Reading a minibinder's interface with ribosomal protein uL13

The target is the bacterial large ribosomal subunit protein uL13: MNTKTTFEGIESSERNWHLVDASGLPIGRLASEIAQILRGKHKPQYAPHLDVGDHVVVINASKISITSKKSEQKMYHSHSGFPGGIKSESFNSLRQRKPEKIIERAVWGMLPKNRLGRSILKKLHIYADSNHPHQSQDPKELSFNIKKVEENG

The starting design is a 78-residue minibinder: DVEEEGYAVYYKLLEAGDADLKEDAMEQVKKIVMNAVAELPEGDYEKMDELYVFYVIMLIHIEELAEEIEEDNEHHHH

The predicted pose of the binder on its target:
């Protein structure tokens, strides 16, 4: 009947739901903390081959910050798939057009490249604004010991 | 330098013109950047963020390049 390998080392009722507000938080530190929760490193059941982590709901992804203003304004080059298609883009531009993807890829970098890592990543739910559809799961606000980047001039 | 290595991966994908190489390119960039992050002193969060900005931008640009390559190949098939 069941043909799929499972990595679950705990029951679904033992997985908590967390709410994280990305506003003003630096991308690297936030991604690192989210990855720890997703992997379940905060739990005594943690083992590197098991998916014992929690769900993380991230809101306000469009307001993610970085600590270096130089990096925020720096232009990164890319190309289209045909000749003469040179493009330039800053982090600020990317944040405006794909804010959810920014956080997803940052977290992806800290997860294994295998079925376990893909299973873990499915528990990450990212939203650009403050709205999310997980109210029935009652995600609890999660605070990290991370200094916010000052934005109020 | 991390950016030189990362762009070398990107330009190899561009030159090859083969969308099937997307995941290999993304993994190479991941390895380059994560090795650099691992060598950072503890608590150097500013440098870590700079590396993550480069990393995320390169991954998203690699995905978009591969999408354009696939669309171009489908167009030539007609």
């Amino acid at each position: 009947m069941n043909t799929k390998t499972t990595f679950e080392g705990i029951e679904s009722s033992e997985r908590n739901w967390h709410l994280v507000d990305a506003s003003g938080l630096p991308i690297g530190r936030l991604a690192s903390e989210i990855a720890q929760i997703l992997r379940g490193k905060h739990k005594p059941q943690y083992a590197p081959h098991l998916d014992v982590g929690d769900h993380v709901v991230v809101i306000n992804a469009s307001k993610i910050s970085i600590t270096s203003k130089k990096s925020e304004q720096k232009m990164y080059h890319s190309h289209s798939g045909f000749p003469g298609g040179i493009k330039s883009e800053s982090f600020n531009s990317l944040r405006q057009r794909k804010p959810e993807k920014i956080i997803e890829r940052a977290v992806w970098g800290m997860l294994p490249k295998n079925r376990l890592g893909r299973s873990i990543l499915k528990k990450l739910h990212i939203y650009a604004d403050s709205n999310h559809p997980h109210q029935s799961q009652d995600p609890k606000e999660l605070s990290f010991n991370i200094k916010k980047v000052e934005e109020n001039g | 330098d991390v950016e030189e290595e990362g762009y070398a991966v990107y330009y190899k994908l561009l030159e090859a013109g083969d969308a099937d190489l997307k995941e290999d390119a993304m993994e190479q960039v991941k390895k380059i950047v994560m090795n650099a992050v691992a060598e950072l002193p503890e608590g150097d969060y500013e440098k870590m963020d700079e590396l993550y900005v480069f990393y995320v931008i390169m991954l998203i640009h690699i995905e978009e390049l591969a999408e354009e390559i696939e669309e171009d190949n489908e167009h030539h098939h007609h």

The binder's third helix lies across a largely nonpolar site that includes target Y76, F91, L94, I102 and A106, bordered by the positively charged R97, K98, K101 and R105. Its first helix meets the target strand around H77 to H79, and its second sits by target W108. All structures and outcomes below are computed predictions, plausible but untested by experiment.

What happens when V53F, F54W and I57V are made together in helix 3? Predicted affinity decreases sharply. Binder position 53 trades target I66 for L94, position 54 stays on target Y76, and the shortened position 57 loses target F91 and L94. Redistributing bulk probably spoils the fit against this nonpolar patch, though no single replacement can be blamed.

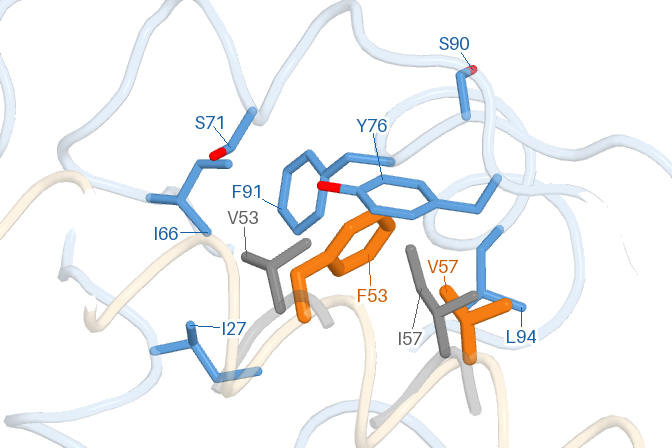
V53F and I57V near target Y76, F91 and L94, with old side chains in gray, new ones in orange and target residues in blue. Here and below, any dashes link polar atoms that lie close in one sampled model; the description keeps to bonds found in a majority of the models.

Does reversing a charge in helix 2 with K30E matter? Predicted affinity is about the same. The lysine lies against target W108 and G109 and hydrogen-bonds to the backbone of L111. Glutamate instead forms a salt bridge with target K113, which may offset those losses. The starting design remains the best design so far.

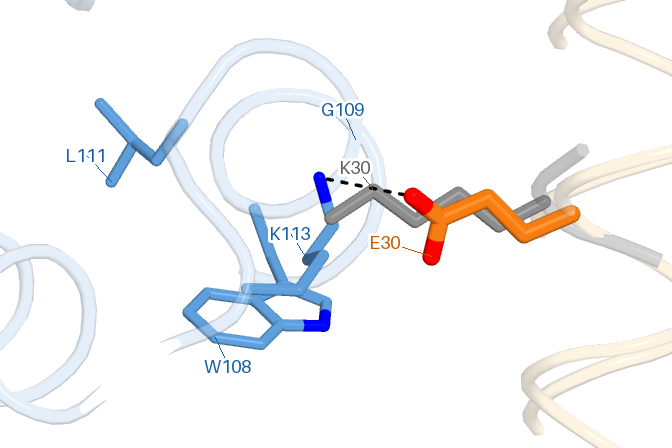
K30E beside target W108, G109, L111 and K113.

What does lengthening a helix 3 acid with D49E do? Predicted affinity is much lower. Aspartate hydrogen-bonds to target T67 and the backbone of G28, whereas glutamate merely rests against target I66, and the binder shifts. Since the charge is unchanged, the carboxylate's reach seems to be what counts.

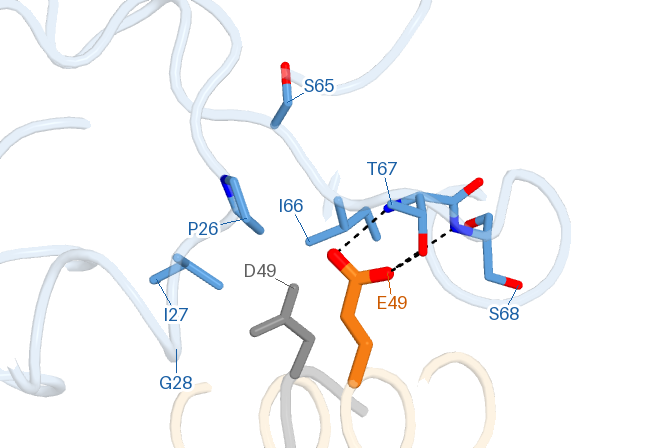
D49E among target G28, I66 and T67.

How does Y55M, in helix 3, fare? Predicted affinity increases, making this mutant the best design so far. Methionine gives up tyrosine's hydrogen bond to the backbone of target G109 but still touches that residue. Binder M34 now reaches G109 too, and binder K30 gains a hydrogen bond to the target's W108 backbone. A slimmer, flexible side chain may let helix 2 settle more favorably.

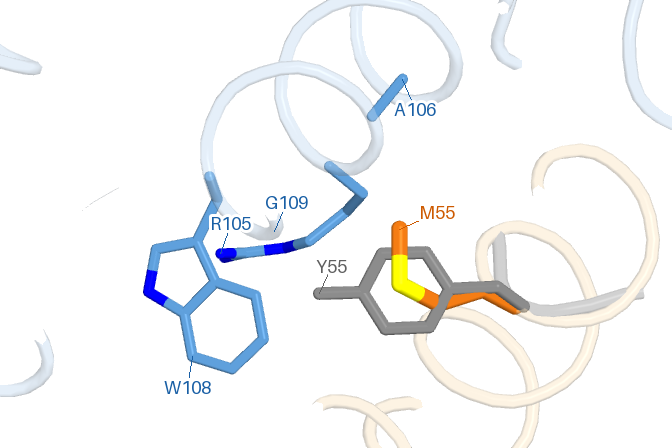
Y55M next to target A106, W108 and G109.

With M55 carried forward, what is the effect of D49Y? It is predicted to be very harmful. Aspartate hydrogen-bonds to the backbones of target G28 and T67 and to the T67 side chain, while the mutant cannot be placed reliably at all. A large, neutral ring presumably cannot reproduce that compact polar network.

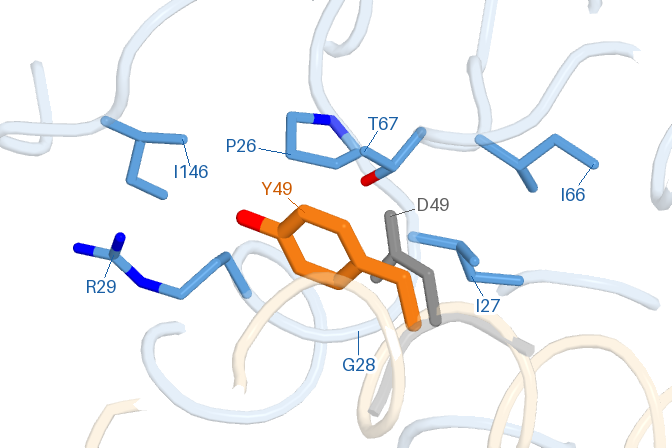
D49Y, laid onto the earlier design's pose, near target G28, I66 and T67.

What follows from combining Y10K and Y11R in helix 1 with D72N in helix 3? Predicted affinity hardly moves, and none is kept. Binder position 10 leaves target S78 and moves its backbone hydrogen bond from target H79 to H77. Position 11 loses target H79, while position 72 stays on target F82. The two tyrosine rings appear dispensable in this combination.

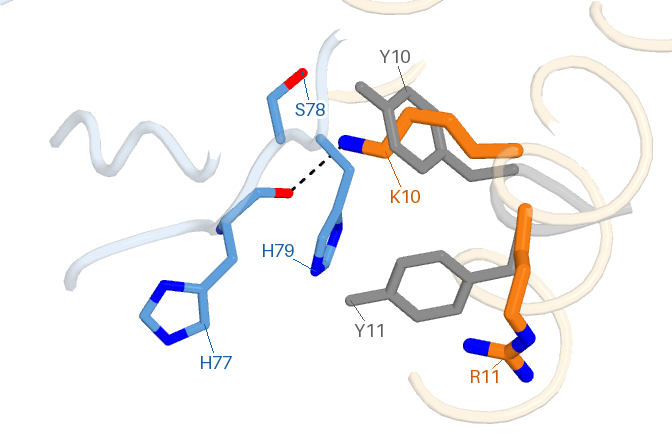
Y10K and Y11R alongside target H77, S78 and H79.

What if L59F puts a ring in the middle of helix 3? Predicted affinity is lower. Both side chains lie against target R105 and W108, but binder M34 and M55 lose target G109, and binder E27 loses target W108. The bulkier ring may prop its neighbors away from the surface.

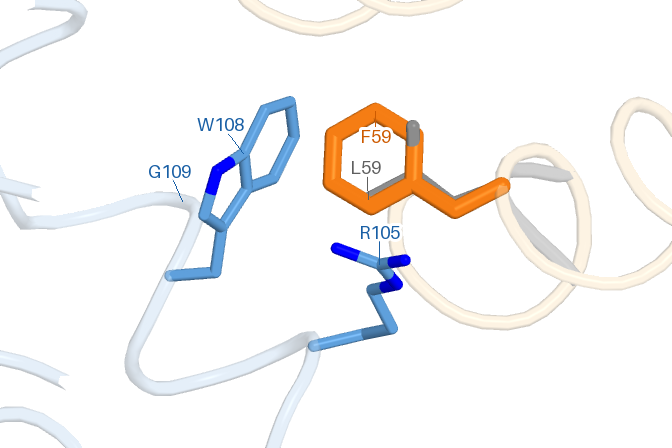
L59F with target R105, W108 and G109.

How does the design respond to Y11L in helix 1? The replacement is predicted to be harmless, but is not adopted. Tyrosine touches target H79, while leucine finds no lasting partner, again suggesting that this contact contributes little.

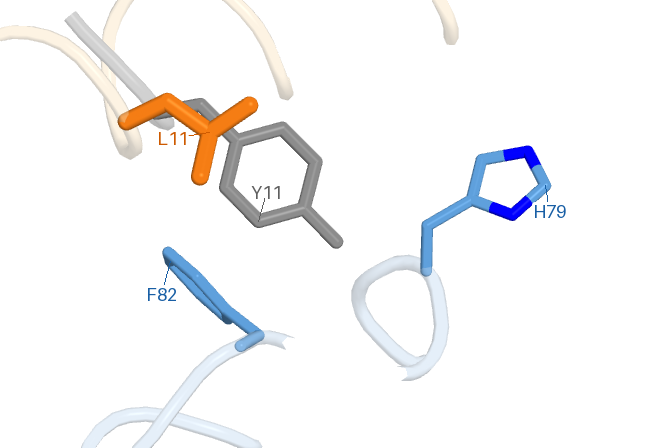
Y11L near target H79 and F82.

What comes of D72L, late in helix 3? Predicted affinity is essentially unchanged, so aspartate stays. It rests against target F82, whereas leucine only grazes target G81. A nonpolar side chain probably earns little when so little of it is buried.

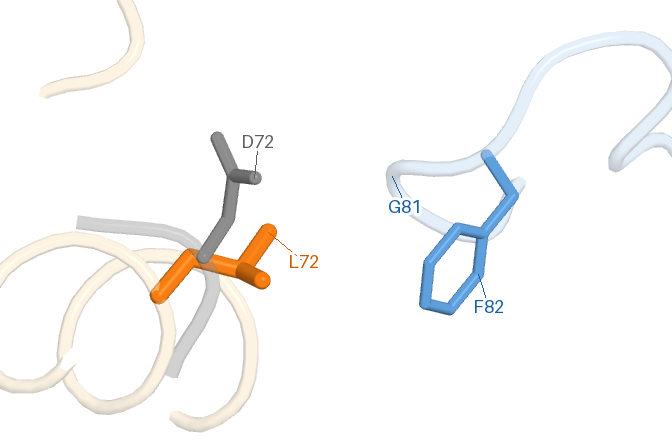
D72L beside target G81 and F82.

How do L14E in helix 1 and Y45E and L65I in helix 3 act together? They leave predicted affinity about level and are set aside. Binder E14 exchanges contact with target H79 for a hydrogen bond to the G81 backbone, binder E45 turns contact with target R29 into a salt bridge, and binder I65 reaches target F82. The new polar interactions may only repay the cost of shedding water.

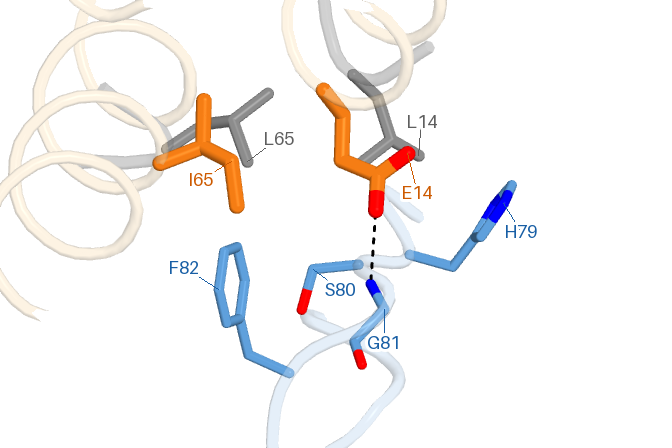
L14E and L65I by target H79, S80, G81 and F82.

What does histidine do at binder position 49, in D49H? Predicted affinity decreases steeply. The hydrogen bonds to target G28 and T67 disappear, and the binder adopts another pose, with the histidine against target I86. Like glutamate and tyrosine, histidine seems unable to stand in for a short carboxylate.

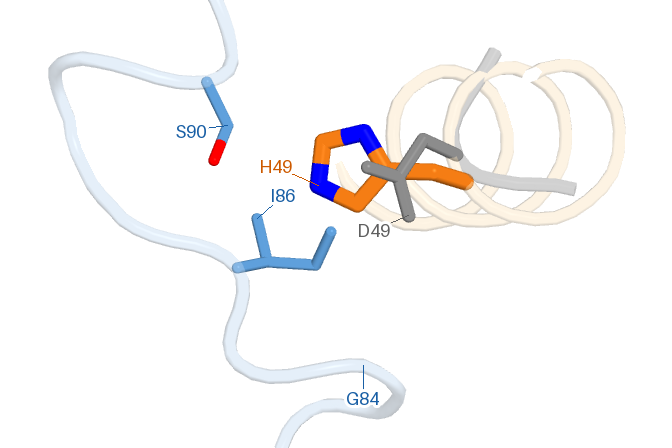
D49H near target G84, I86 and S90, with the earlier binder laid onto the mutant's pose.

What results from V56D, L59Y and I60N along helix 3? Predicted affinity is far lower. Originally, binder V56 meets target I102, R105 and A106, binder L59 meets R105 and W108, and binder I60 meets L94, K101 and I102. The mutant has no trustworthy bound arrangement. Burying charged and polar groups on this surface is a likely cause, although the ring at position 59 may also contribute.

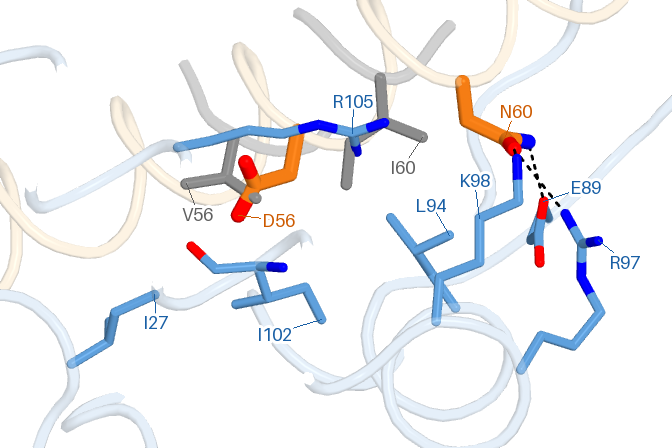
V56D and I60N with target L94, I102 and R105.

What about Y10H in helix 1 combined with D49E and L59F? The set is predicted to be harmful. The binder takes a different pose, in which its H10 has no stable contact, its E49 pairs with target R97, and its F59 lies on target Y76. Both helix 3 replacements lower predicted affinity separately, so the histidine need not be responsible.

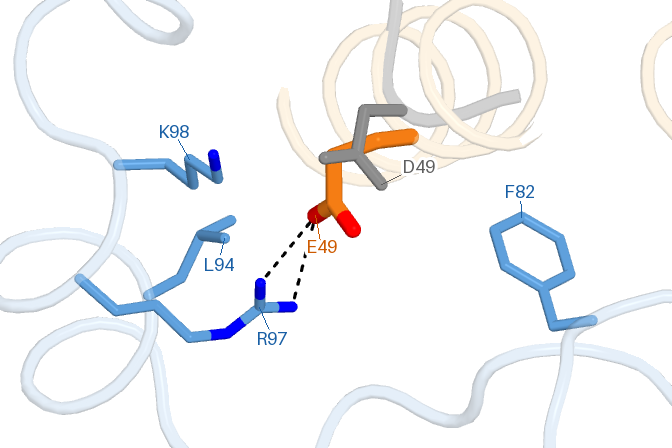
D49E near target R97 and K98, with the earlier binder laid onto the mutant's pose.

Where do K30S in helix 2 and I57M and D72A in helix 3 lead? Predicted affinity is higher, and all three enter the best design so far. Methionine keeps isoleucine's contacts with target Y76, F91 and L94 and extends to E89 and S90. Serine gives up lysine's hydrogen bonds to the target backbone, and alanine stays against target F82. Fuller packing at position 57 is a plausible explanation, but no mutant isolates it.

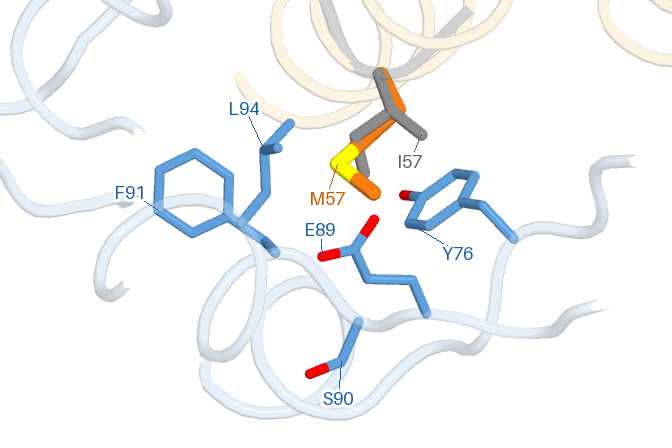
I57M among target Y76, E89, S90, F91 and L94.

Does Y7L in helix 1 make a difference? Predicted affinity holds steady, and tyrosine is retained. Leucine loses the hydrogen bond to the backbone of target H77 and only brushes that residue, so this bond appears to add little.

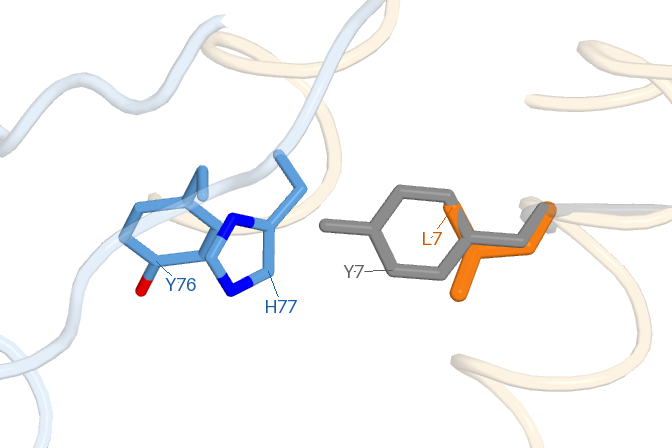
Y7L next to target Y76 and H77.

What happens when Y45R adds a positive charge early in helix 3? It is predicted to be harmless, though it is not carried forward. Tyrosine's contact with target R29 gives way to two like charges close together. The contacts do not explain why this is tolerated.

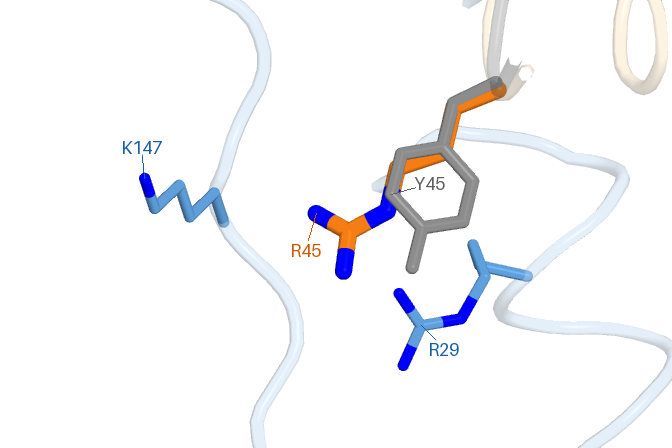
Y45R near target R29 and K147.

How does exchanging a ring for a branched side chain, Y52I in helix 3, turn out? Predicted affinity increases, and this mutant becomes the best design so far. Isoleucine keeps the contacts with target G28 and M110. Meanwhile binder D49 gains a hydrogen bond to the backbone of target I27, and binder M55 reaches target A106. The smaller residue may let the helix sit closer.

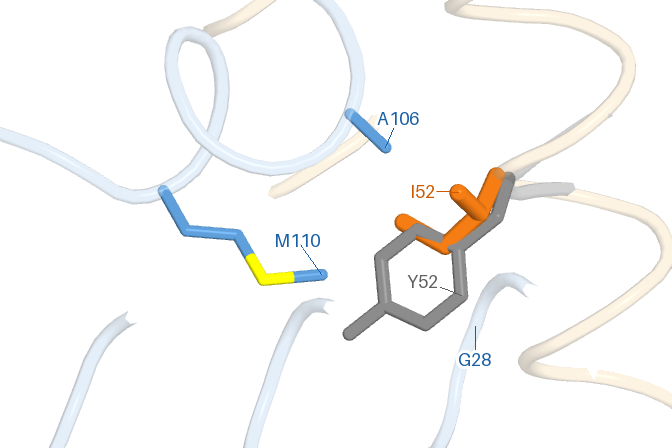
Y52I with target G28, A106 and M110.

What does trimming the neighboring residue with V53A do? Predicted affinity is about the same, and valine stays. Alanine keeps target F91 but loses I66 and Y76, suggesting that valine's extra packing is not essential in this design.

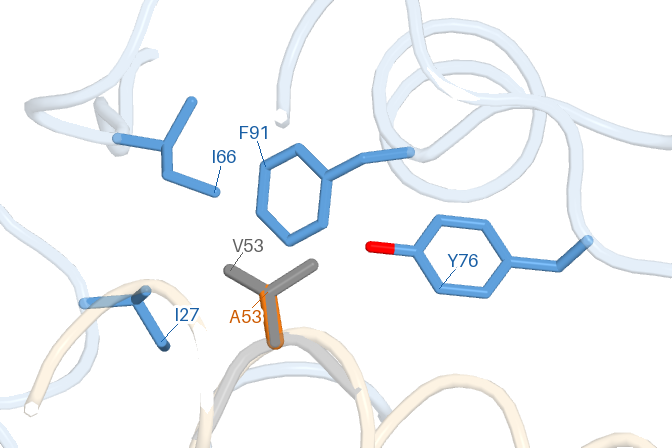
V53A near target I66, Y76 and F91.

The best design overall carries K30S, Y52I, Y55M, I57M and D72A, and its predicted affinity is much higher than that of the start. Its sequence is: DVEEEGYAVYYKLLEAGDADLKEDAMEQVSKIVMNAVAELPEGDYEKMDELIVFMVMMLIHIEELAEEIEEANEHHHH

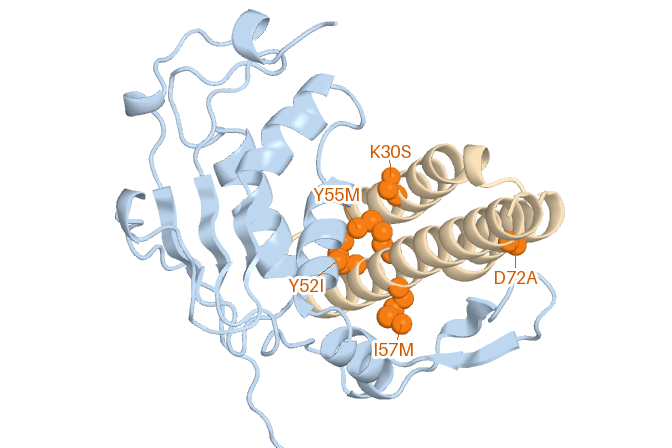
The whole final complex, with the target in pale blue, the binder in pale orange and side chains that differ from the start as orange spheres.

The predictions favor an interface carried by binder helix 3. The clearest preference is for aspartate at position 49, hydrogen-bonded to target I27, G28 and T67. Beyond it, they favor nonpolar side chains without rings: isoleucine at 52, methionine at 55 and leucine at 59. Methionine at 57, valine at 56 and isoleucine at 60 fit the same pattern, though their evidence comes from combined replacements. Binder E63 and E64 complement the target's positive border in the model, but are never varied.

Binder positions 7, 10, 11, 14, 30, 45 and 72 appear more forgiving, and position 53 accepts alanine. The predictions argue against replacing D49, against aromatic bulk at 52, 55 and 59, and, less certainly, against polar groups at 56 and 60 or enlarging 53 and 54 while shortening 57.